# Tuning a nanobody against a Death on curing protein

The target was a Death on curing protein from Selenomonadaceae. Its site combined helical surfaces, carrying both charged and nonpolar side chains, with a loop that presented two phenylalanines.

Target sequence: MNVEYSVQLLLTDILQFHSDLEGSEIPVGEGVRDIALLEAAVNAPFQTFGGEDLFPELHEKAARLCYGIANNHAFIDGNKRTAVHAMEMFLLLNEKTLECTDDELENIILGVAEGSISYEKMACWIKEHI

Starting nanobody (VHH): QVQLVETGGGLVQPGGSLRLSCAASGFTFSNANFGWARQVPGKGLEWVSYIDMYGSTLYQDSVKGRFTISRDNAKSTVYLQMNSLKPEDTAVYYCATWLEEDPSSYGHPSWGQGTQVTVSS

In silico complex, binder last:
């Protein structure tokens, strides 16, 4: 499978997205439970193995990023909202816009976080909406 | 120092089963992703299976349904259960892990020494 490279968000971008959420509500100052988990989620979309990208397509990378942030509990609070915003900004940085309602987006992220929506289904859903 | 030690290889008849183990040390196991790759005679290195820190798995098409990757965070060990083995599965199997402490190395897993699997009648 031949794909163009994708532009990666930085760990500091994800931290800023979360910080923006804290500025409007509580808890303020609780922050990050485990920075290593967050860094893993940020880098996972770009991992290779045996010379191949494990997640070669943009929608696969976006799903990997969102799934990782939503489920790794690196933040004490706000993991789902941070995951969604990170996914949207990742897609935008790579010249795609997620086309869905706020309710559709909320339902998919709740399912991902609850375990009722698999990574593969998340990736397929993103592909259908960009 | 990252260390990965594979065990469980051996000679087995077609249709048989083996379970490979990869004992990991020198890093925070629960925050790492792991994979199995194999060097098949006459071919280059081929990824076989992958498991992330959340338990999500990927399999190469040629092994899907026959092989199962798993991890035990309490034992710092990754497993590859190989069922319905075929002569084509004969290879040296390597465990691999991605180090989370250095983002610049995320395309460069750390490797074990490998364990030989031979499927032959």
């Amino acid at each position: 499978m031949n794909v163009e490279y994708s532009v990666q968000l930085l760990l500091t971008d994800i931290l800023q997205f979360h910080s923006d959420l804290e500025g409007s509500e509580i808890p303020v100052g609780e922050g990050v439970r485990d920075i290593a988990l967050l860094e893993a989620a940020v880098n996972a979309p770009f991992q290779t193995f045996g010379g191949e990208d494990l997640f070669p397509e943009l929608h696969e990378k976006a799903a990997r990023l969102c799934y990782g942030i939503a489920n790794n509990h690196a933040f004490i609070d706000g993991n789902k909202r941070t995951a969604v915003h990170a996914m949207e900004m990742f897609l935008l940085l790579n010249e795609k816009t997620l086309e869905c309602t706020d309710d559709e987006l909320e339902n998919i992220i709740l399912g991902v976080a609850e375990g009722s929506i698999s990574y593969e289904k998340m990736a397929c859903w993103i592909k259908e909406h960009i | 120092q990252v260390q990965l030690v594979e065990t469980g290889g051996g000679l087995v008849q077609p249709g048989g089963s083996l379970r490979l183990s990869c004992a990991a040390s020198g890093f925070t196991f629960s925050n790492a992703n792991f994979g199995w790759a194999r060097q098949v005679p006459g071919k280059g290195l081929e990824w076989v299976s992958y498991i992330d820190m959340y338990g999500s798995t990927l399999y190469q098409d040629s092994v899907k349904g026959r092989f199962t990757i798993s991890r035990d965070n309490a034992k710092s060990t990754v497993y590859l259960q190989m069922n319905s083995l075929k002569p084509e599965d004969t290879a040296v199997y390597y465990c691999a892990t991605w180090l989370e402490e250095d983002p610049s190395s995320y395309g460069h897993p750390s490797w074990g020494q490998g364990t030989q699997v031979t499927v032959s009648s």

Every structure and outcome here came from computation, not from measurements at the bench. Numbering runs sequentially along each chain, without an antibody scheme.

In the starting model, the binder's Ala37, Trp47, Ala96, Trp98 and Trp111 surrounded target Phe49, while its Asp52 formed a salt bridge with target Arg64. Each candidate was built from and compared with the reference, meaning the best design up to that point.

## CDR1, CDR2 and the base of CDR3

The first candidate combined N31F and W98A, and was predicted to bind far more weakly than the starting design. Binder Asn31 had no stable partner, whereas Trp98 lay against target Gln47 and Phe49. The variant could not be placed reliably. Removing the large indole ring was the likelier cause, though the changes were not tested apart. Neither was kept.

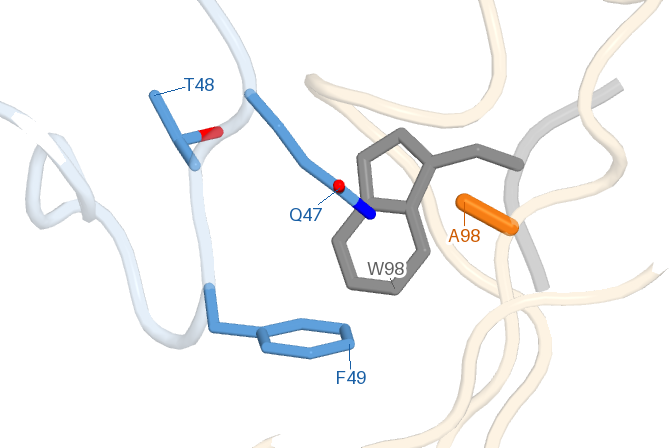
W98A beside target Gln47, Thr48 and Phe49, with the old side chain in gray, the new one in orange and target residues in blue. The close-ups each come from a single predicted structure, whose polar contacts are dashed; the description keeps to bonds found in a majority of the models.

Modeling suggested that, with L58I, the binder retained its affinity. Like leucine, isoleucine touched target Leu54 and Phe55, and it also reached Tyr119. Elsewhere, binder Tyr54 gained a hydrogen bond to the backbone of target Asn71, while binder Glu100 lost contact with target Ala40. These shifts apparently evened out, and Leu58 stayed.

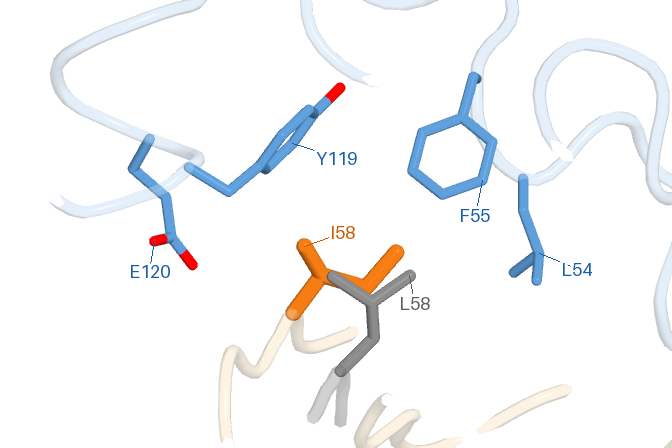
L58I with target Leu54, Phe55, Tyr119 and Glu120.

N31I with Y54L left the predicted hold looser. Binder Tyr54 had rested on target Tyr67 and Asn72, while Asn31 had no consistent contact. Leucine lacks tyrosine's flat ring and polar tip, which may have mattered, but there was no trustworthy pose to check and position 31 changed too. Both were dropped.

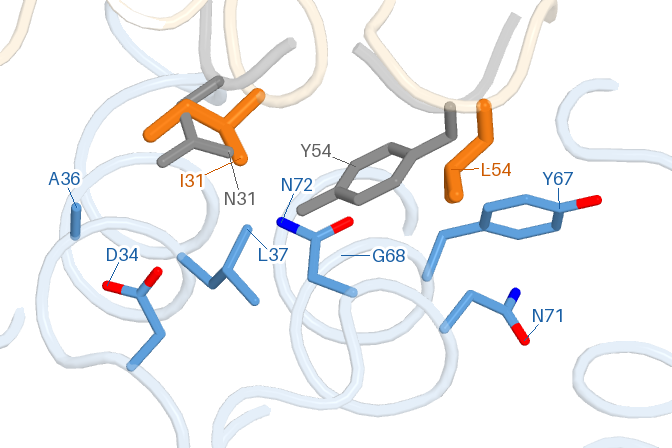
Y54L and N31I, with target residues including Asp34, Leu37, Tyr67 and Asn72.

The S56I candidate was predicted to bind more strongly than the reference. Serine had only grazed target Arg64 and Tyr119, whereas isoleucine settled against Tyr67 and Tyr119. A branched hydrocarbon probably covered those aromatic rings better than a short, polar side chain could. This became the reference.

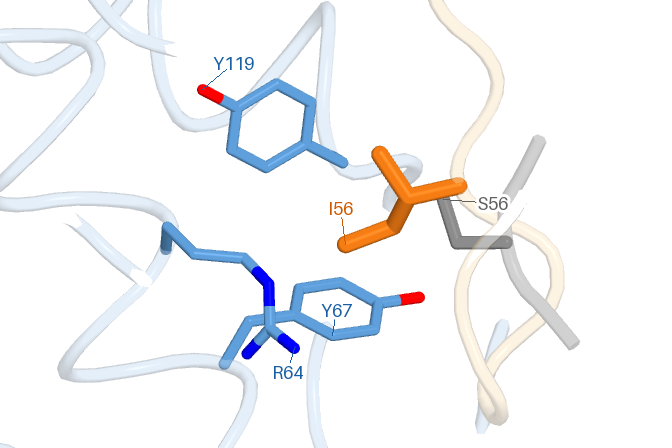
S56I with target Arg64, Tyr67 and Tyr119.

## The CDRs along the target's helices

After S104P, the modeled affinity was about the same. Neither serine nor proline engaged the target consistently from this CDR3 position. Binder Tyr50 lost its packing against target Gln47 at no evident cost. The change was not carried forward.

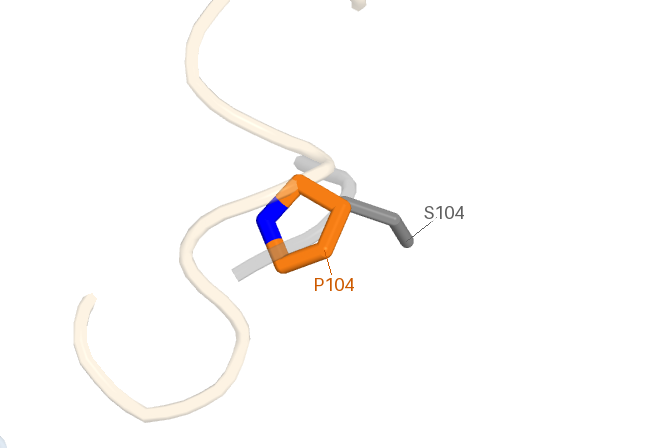
S104P, with no target residue near enough to be drawn.

Together, N31R and Y106F tightened the predicted hold. Where binder Asn31 had just brushed target Leu37, arginine lay against it and formed a salt bridge with target Asp34. Binder Phe106 kept the tyrosine's contact with target Asn43 and added Ala44 and Gln47, perhaps fitting closer without the hydroxyl. Either change could have supplied the gain, and both entered the reference.

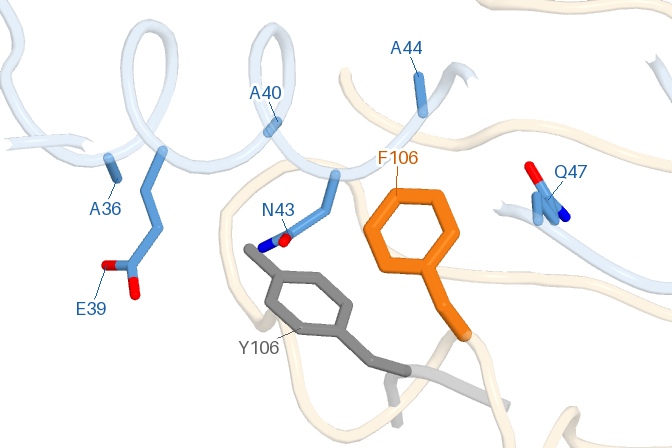
Y106F, with target residues including Ala40, Asn43, Ala44 and Gln47.

A candidate carrying Y54G and I56N was computed to bind far more weakly. Binder Tyr54 had spanned target Arg64, Tyr67, Gly68, Asn71 and Asn72, and binder Ile56 had covered target Tyr67 and Tyr119. No dependable pose emerged. Deleting a ring while making its neighbor polar plausibly stripped much of the packing from this patch. The reference stood.

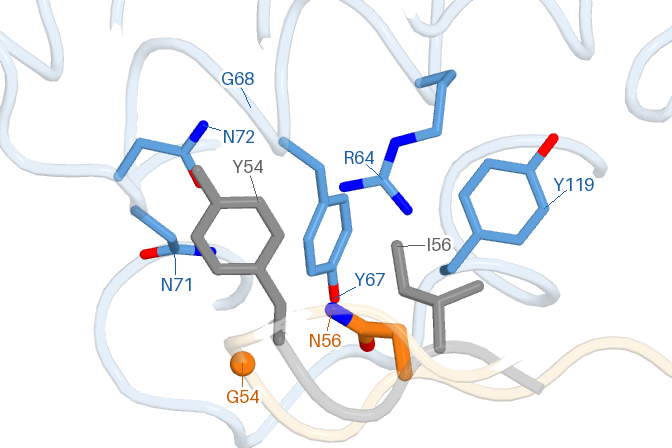
I56N and Y54G, with target residues including Arg64, Tyr67, Asn72 and Tyr119.

With Y54H alone, modeling indicated that the binder kept its affinity. Histidine gave up target Arg64 and Gly68, still touched Tyr67 and Asn71, and hydrogen-bonded to Asn72. A smaller ring with a polar bond seemed a fair trade for broader packing, but without a gain Tyr54 remained in the reference.

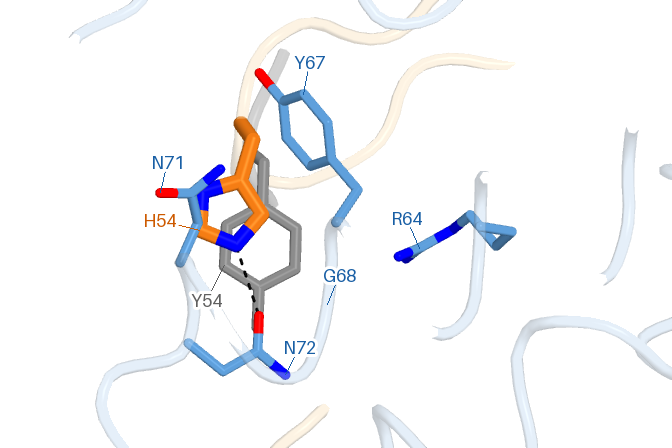
Y54H with target Arg64, Tyr67, Gly68, Asn71 and Asn72.

E100Y loosened the predicted hold. Binder Glu100 had touched target Ala40 and, in this reference, formed a salt bridge with Arg64. Tyrosine exchanged that bridge for a nonpolar patch of target Ala36, Leu37 and Ala40, while binder Phe106 lost contact with target Gln47. The bulky ring may have disturbed how CDR3 sat. It was not kept.

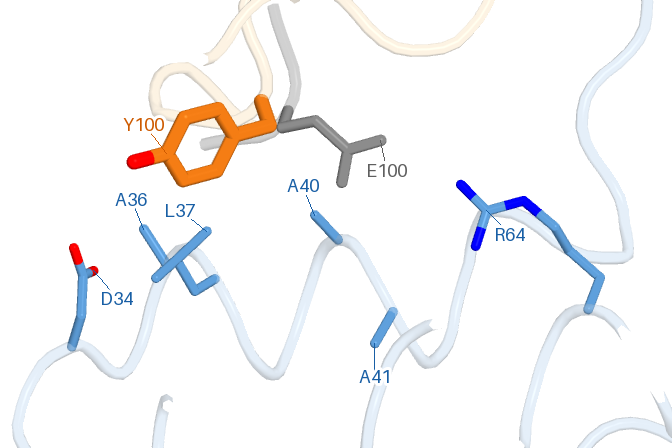
E100Y, with target residues including Ala36, Leu37, Ala40 and Arg64.

## CDR2 and its neighbors

The T57L candidate was expected to bind about as strongly as the reference. Threonine and leucine both only skimmed target Glu120, so the extra hydrocarbon apparently found nothing to cover. The binder kept Thr57.

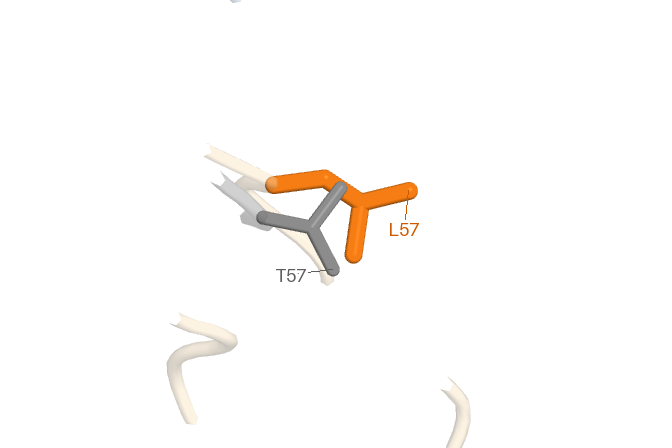
T57L, with no target residue close enough to show.

Upon D52T and E100P, the binder lost a great deal of predicted affinity. Both original side chains had formed salt bridges with target Arg64, and neither replacement carried a charge. Proline could also have distorted the CDR3 backbone. With no reliable model of the complex, these explanations could not be separated, and the pair was discarded.

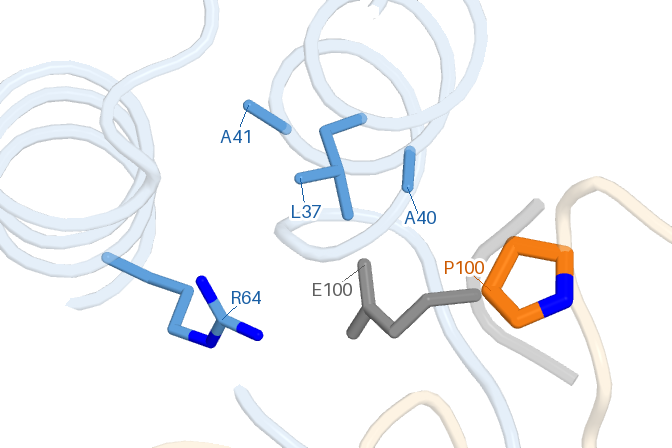
E100P, with the variant laid onto the earlier design's pose, beside target Leu37, Ala40, Ala41 and Arg64.

G35T plus Y50G left the computed hold far looser. Binder Tyr50 had touched target Leu54 and Gln47 and hydrogen-bonded to the latter, while binder Gly35 sat at the fringe of target Phe49. The variant's placement was uncertain. Losing the tyrosine may have opened a gap, and threonine may have crowded the space for Phe49. Neither change went forward.

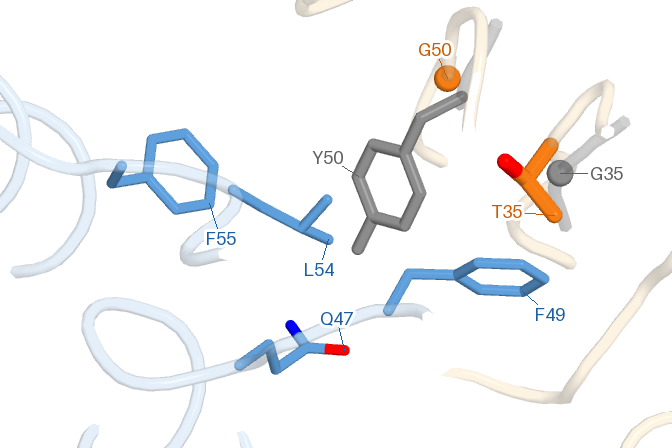
Y50G and G35T with target Gln47, Phe49, Leu54 and Phe55.

## CDR3 and the helix around target Ala40

The candidate with P103L and F106L was predicted to bind about as well as the reference. Binder Pro103 had touched target Glu39; leucine there instead met Gln47 and made a backbone hydrogen bond to Asn43. Binder Leu106 lost the phenylalanine's contacts with target Asn43, Ala44 and Gln47. One position may have compensated for the other, and the reference was unchanged.

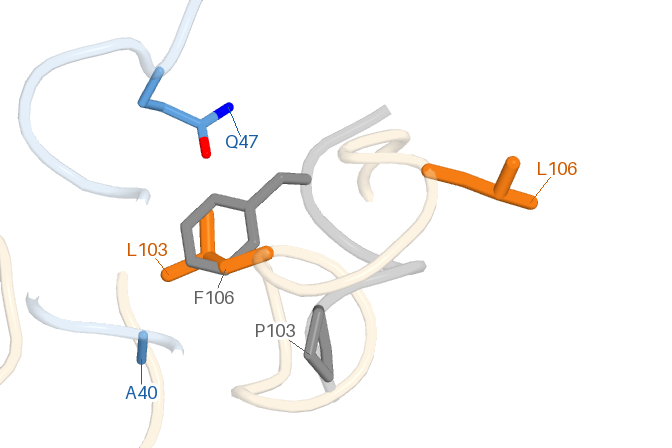
F106L and P103L, with the old binder laid onto the new pose, beside target Ala40 and Gln47.

Modeling suggested that E100V raised the binder's affinity. Valine covered target Ala36, Leu37 and Ala40, although the salt bridge to Arg64 disappeared and binder Tyr54 lost contact with target Gly68. Tyrosine at position 100 had reached the same patch and fared worse, so the contacts alone did not explain the gain. A compact side chain probably fitted this helix face better. Val100 joined the reference.

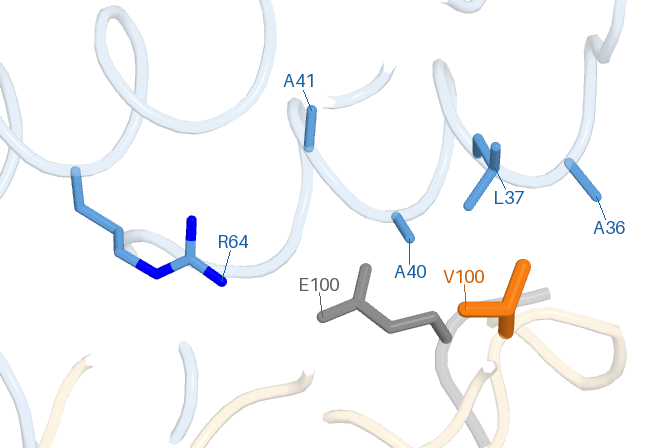
E100V with target Ala36, Leu37, Ala40, Ala41 and Arg64.

P103S made the predicted hold tighter. Proline had leaned on target Glu39, whereas serine touched Ala40 and hydrogen-bonded to Asn43. Serine offers hydrogen-bond donors that proline lacks, as well as a freer backbone, and either might have helped CDR3 meet the helix. The change was adopted.

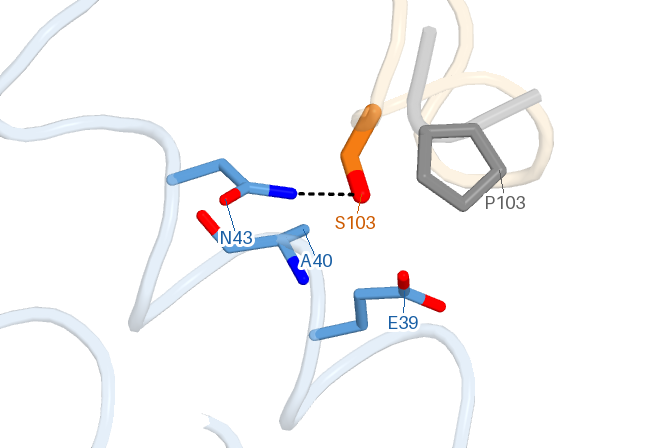
P103S with target Glu39, Ala40 and Asn43.

## Around target Arg64 and the adjoining loop

Combining N33E and Y54H gave a candidate predicted to bind more strongly. Binder Asn33 had hardly reached target Gln47; glutamate hydrogen-bonded to it and formed a salt bridge with Arg64. Binder His54 stayed against target Asn71 and hydrogen-bonded to Asn72, where tyrosine had only packed. Meanwhile, binder Tyr50 and Trp98 lost their contacts with target Gln47.

Since Y54H had been neutral earlier, Glu33 was a plausible source of the gain, giving target Arg64 a second acidic partner again. That earlier test used a different reference, however, so the credit remained uncertain. Both changes were kept.

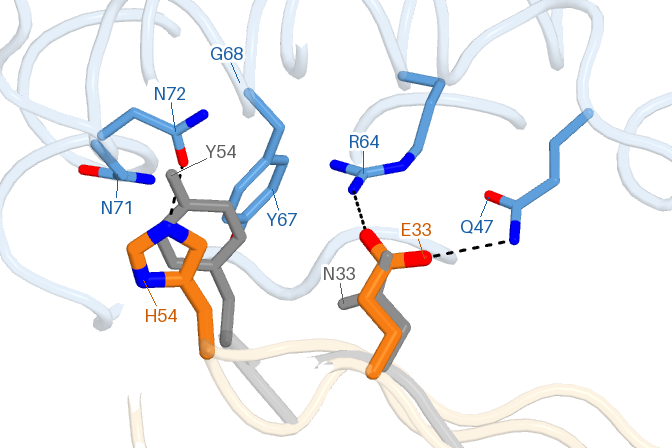
Y54H and N33E, with target residues including Gln47, Arg64, Asn71 and Asn72.

With L58M, the binder lost modeled affinity. Methionine kept contact with target Phe55 but not Leu54, and a restored hydrogen bond from binder Tyr50 to target Gln47 did not make up the difference. Leucine and isoleucine had each touched both Leu54 and Phe55, suggesting that a branched side chain suited this spot. Leu58 was retained.

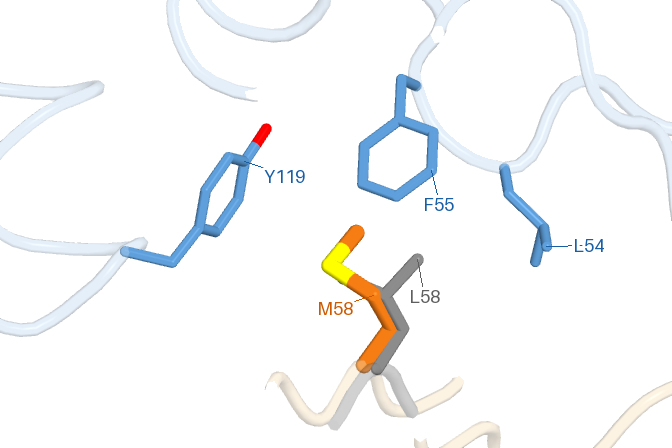
L58M with target Leu54, Phe55 and Tyr119.

## The interface as a whole

The best design carried N31R, N33E, Y54H, S56I, E100V, P103S and Y106F. It was predicted to bind far better than the starting nanobody, and its interface was modeled with confidence.

Final sequence: QVQLVETGGGLVQPGGSLRLSCAASGFTFSRAEFGWARQVPGKGLEWVSYIDMHGITLYQDSVKGRFTISRDNAKSTVYLQMNSLKPEDTAVYYCATWLVEDSSSFGHPSWGQGTQVTVSS

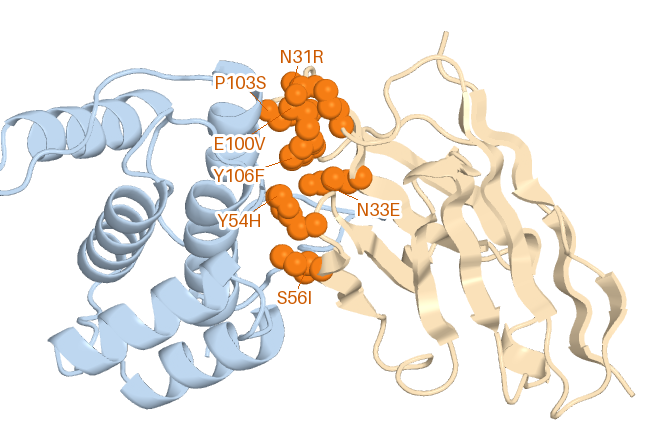
The whole final complex, with the target in pale blue, the binder in pale orange and side chains that differ from the start as orange spheres.

The predictions favored a binder that enclosed target Phe49 with Ala37, Trp47, Ala96, Trp98 and Trp111, and set Tyr50 against target Leu54. Around that core they favored branched, nonpolar side chains: Ile56 on the target's two tyrosines, leucine or isoleucine at 58 on its loop, and Val100 on its Ala36, Leu37 and Ala40 patch.

Among polar contacts, the favored design paired binder Glu33 and Asp52 with target Arg64, and binder Ser103 with target Asn43. Binder position 54 accepted either tyrosine or histidine near target Asn71 and Asn72. Binder Arg31, facing target Asp34, and binder Phe106, lying along the helix, were supported only as a pair.

The predictions argued against a bulky tyrosine at binder position 100 and methionine at 58, and showed no benefit from the changes at peripheral positions 57 and 104. They also disfavored candidates that removed the ring at 50, 54 or 98, or both acids at 52 and 100, although each of those warnings came from two changes made together.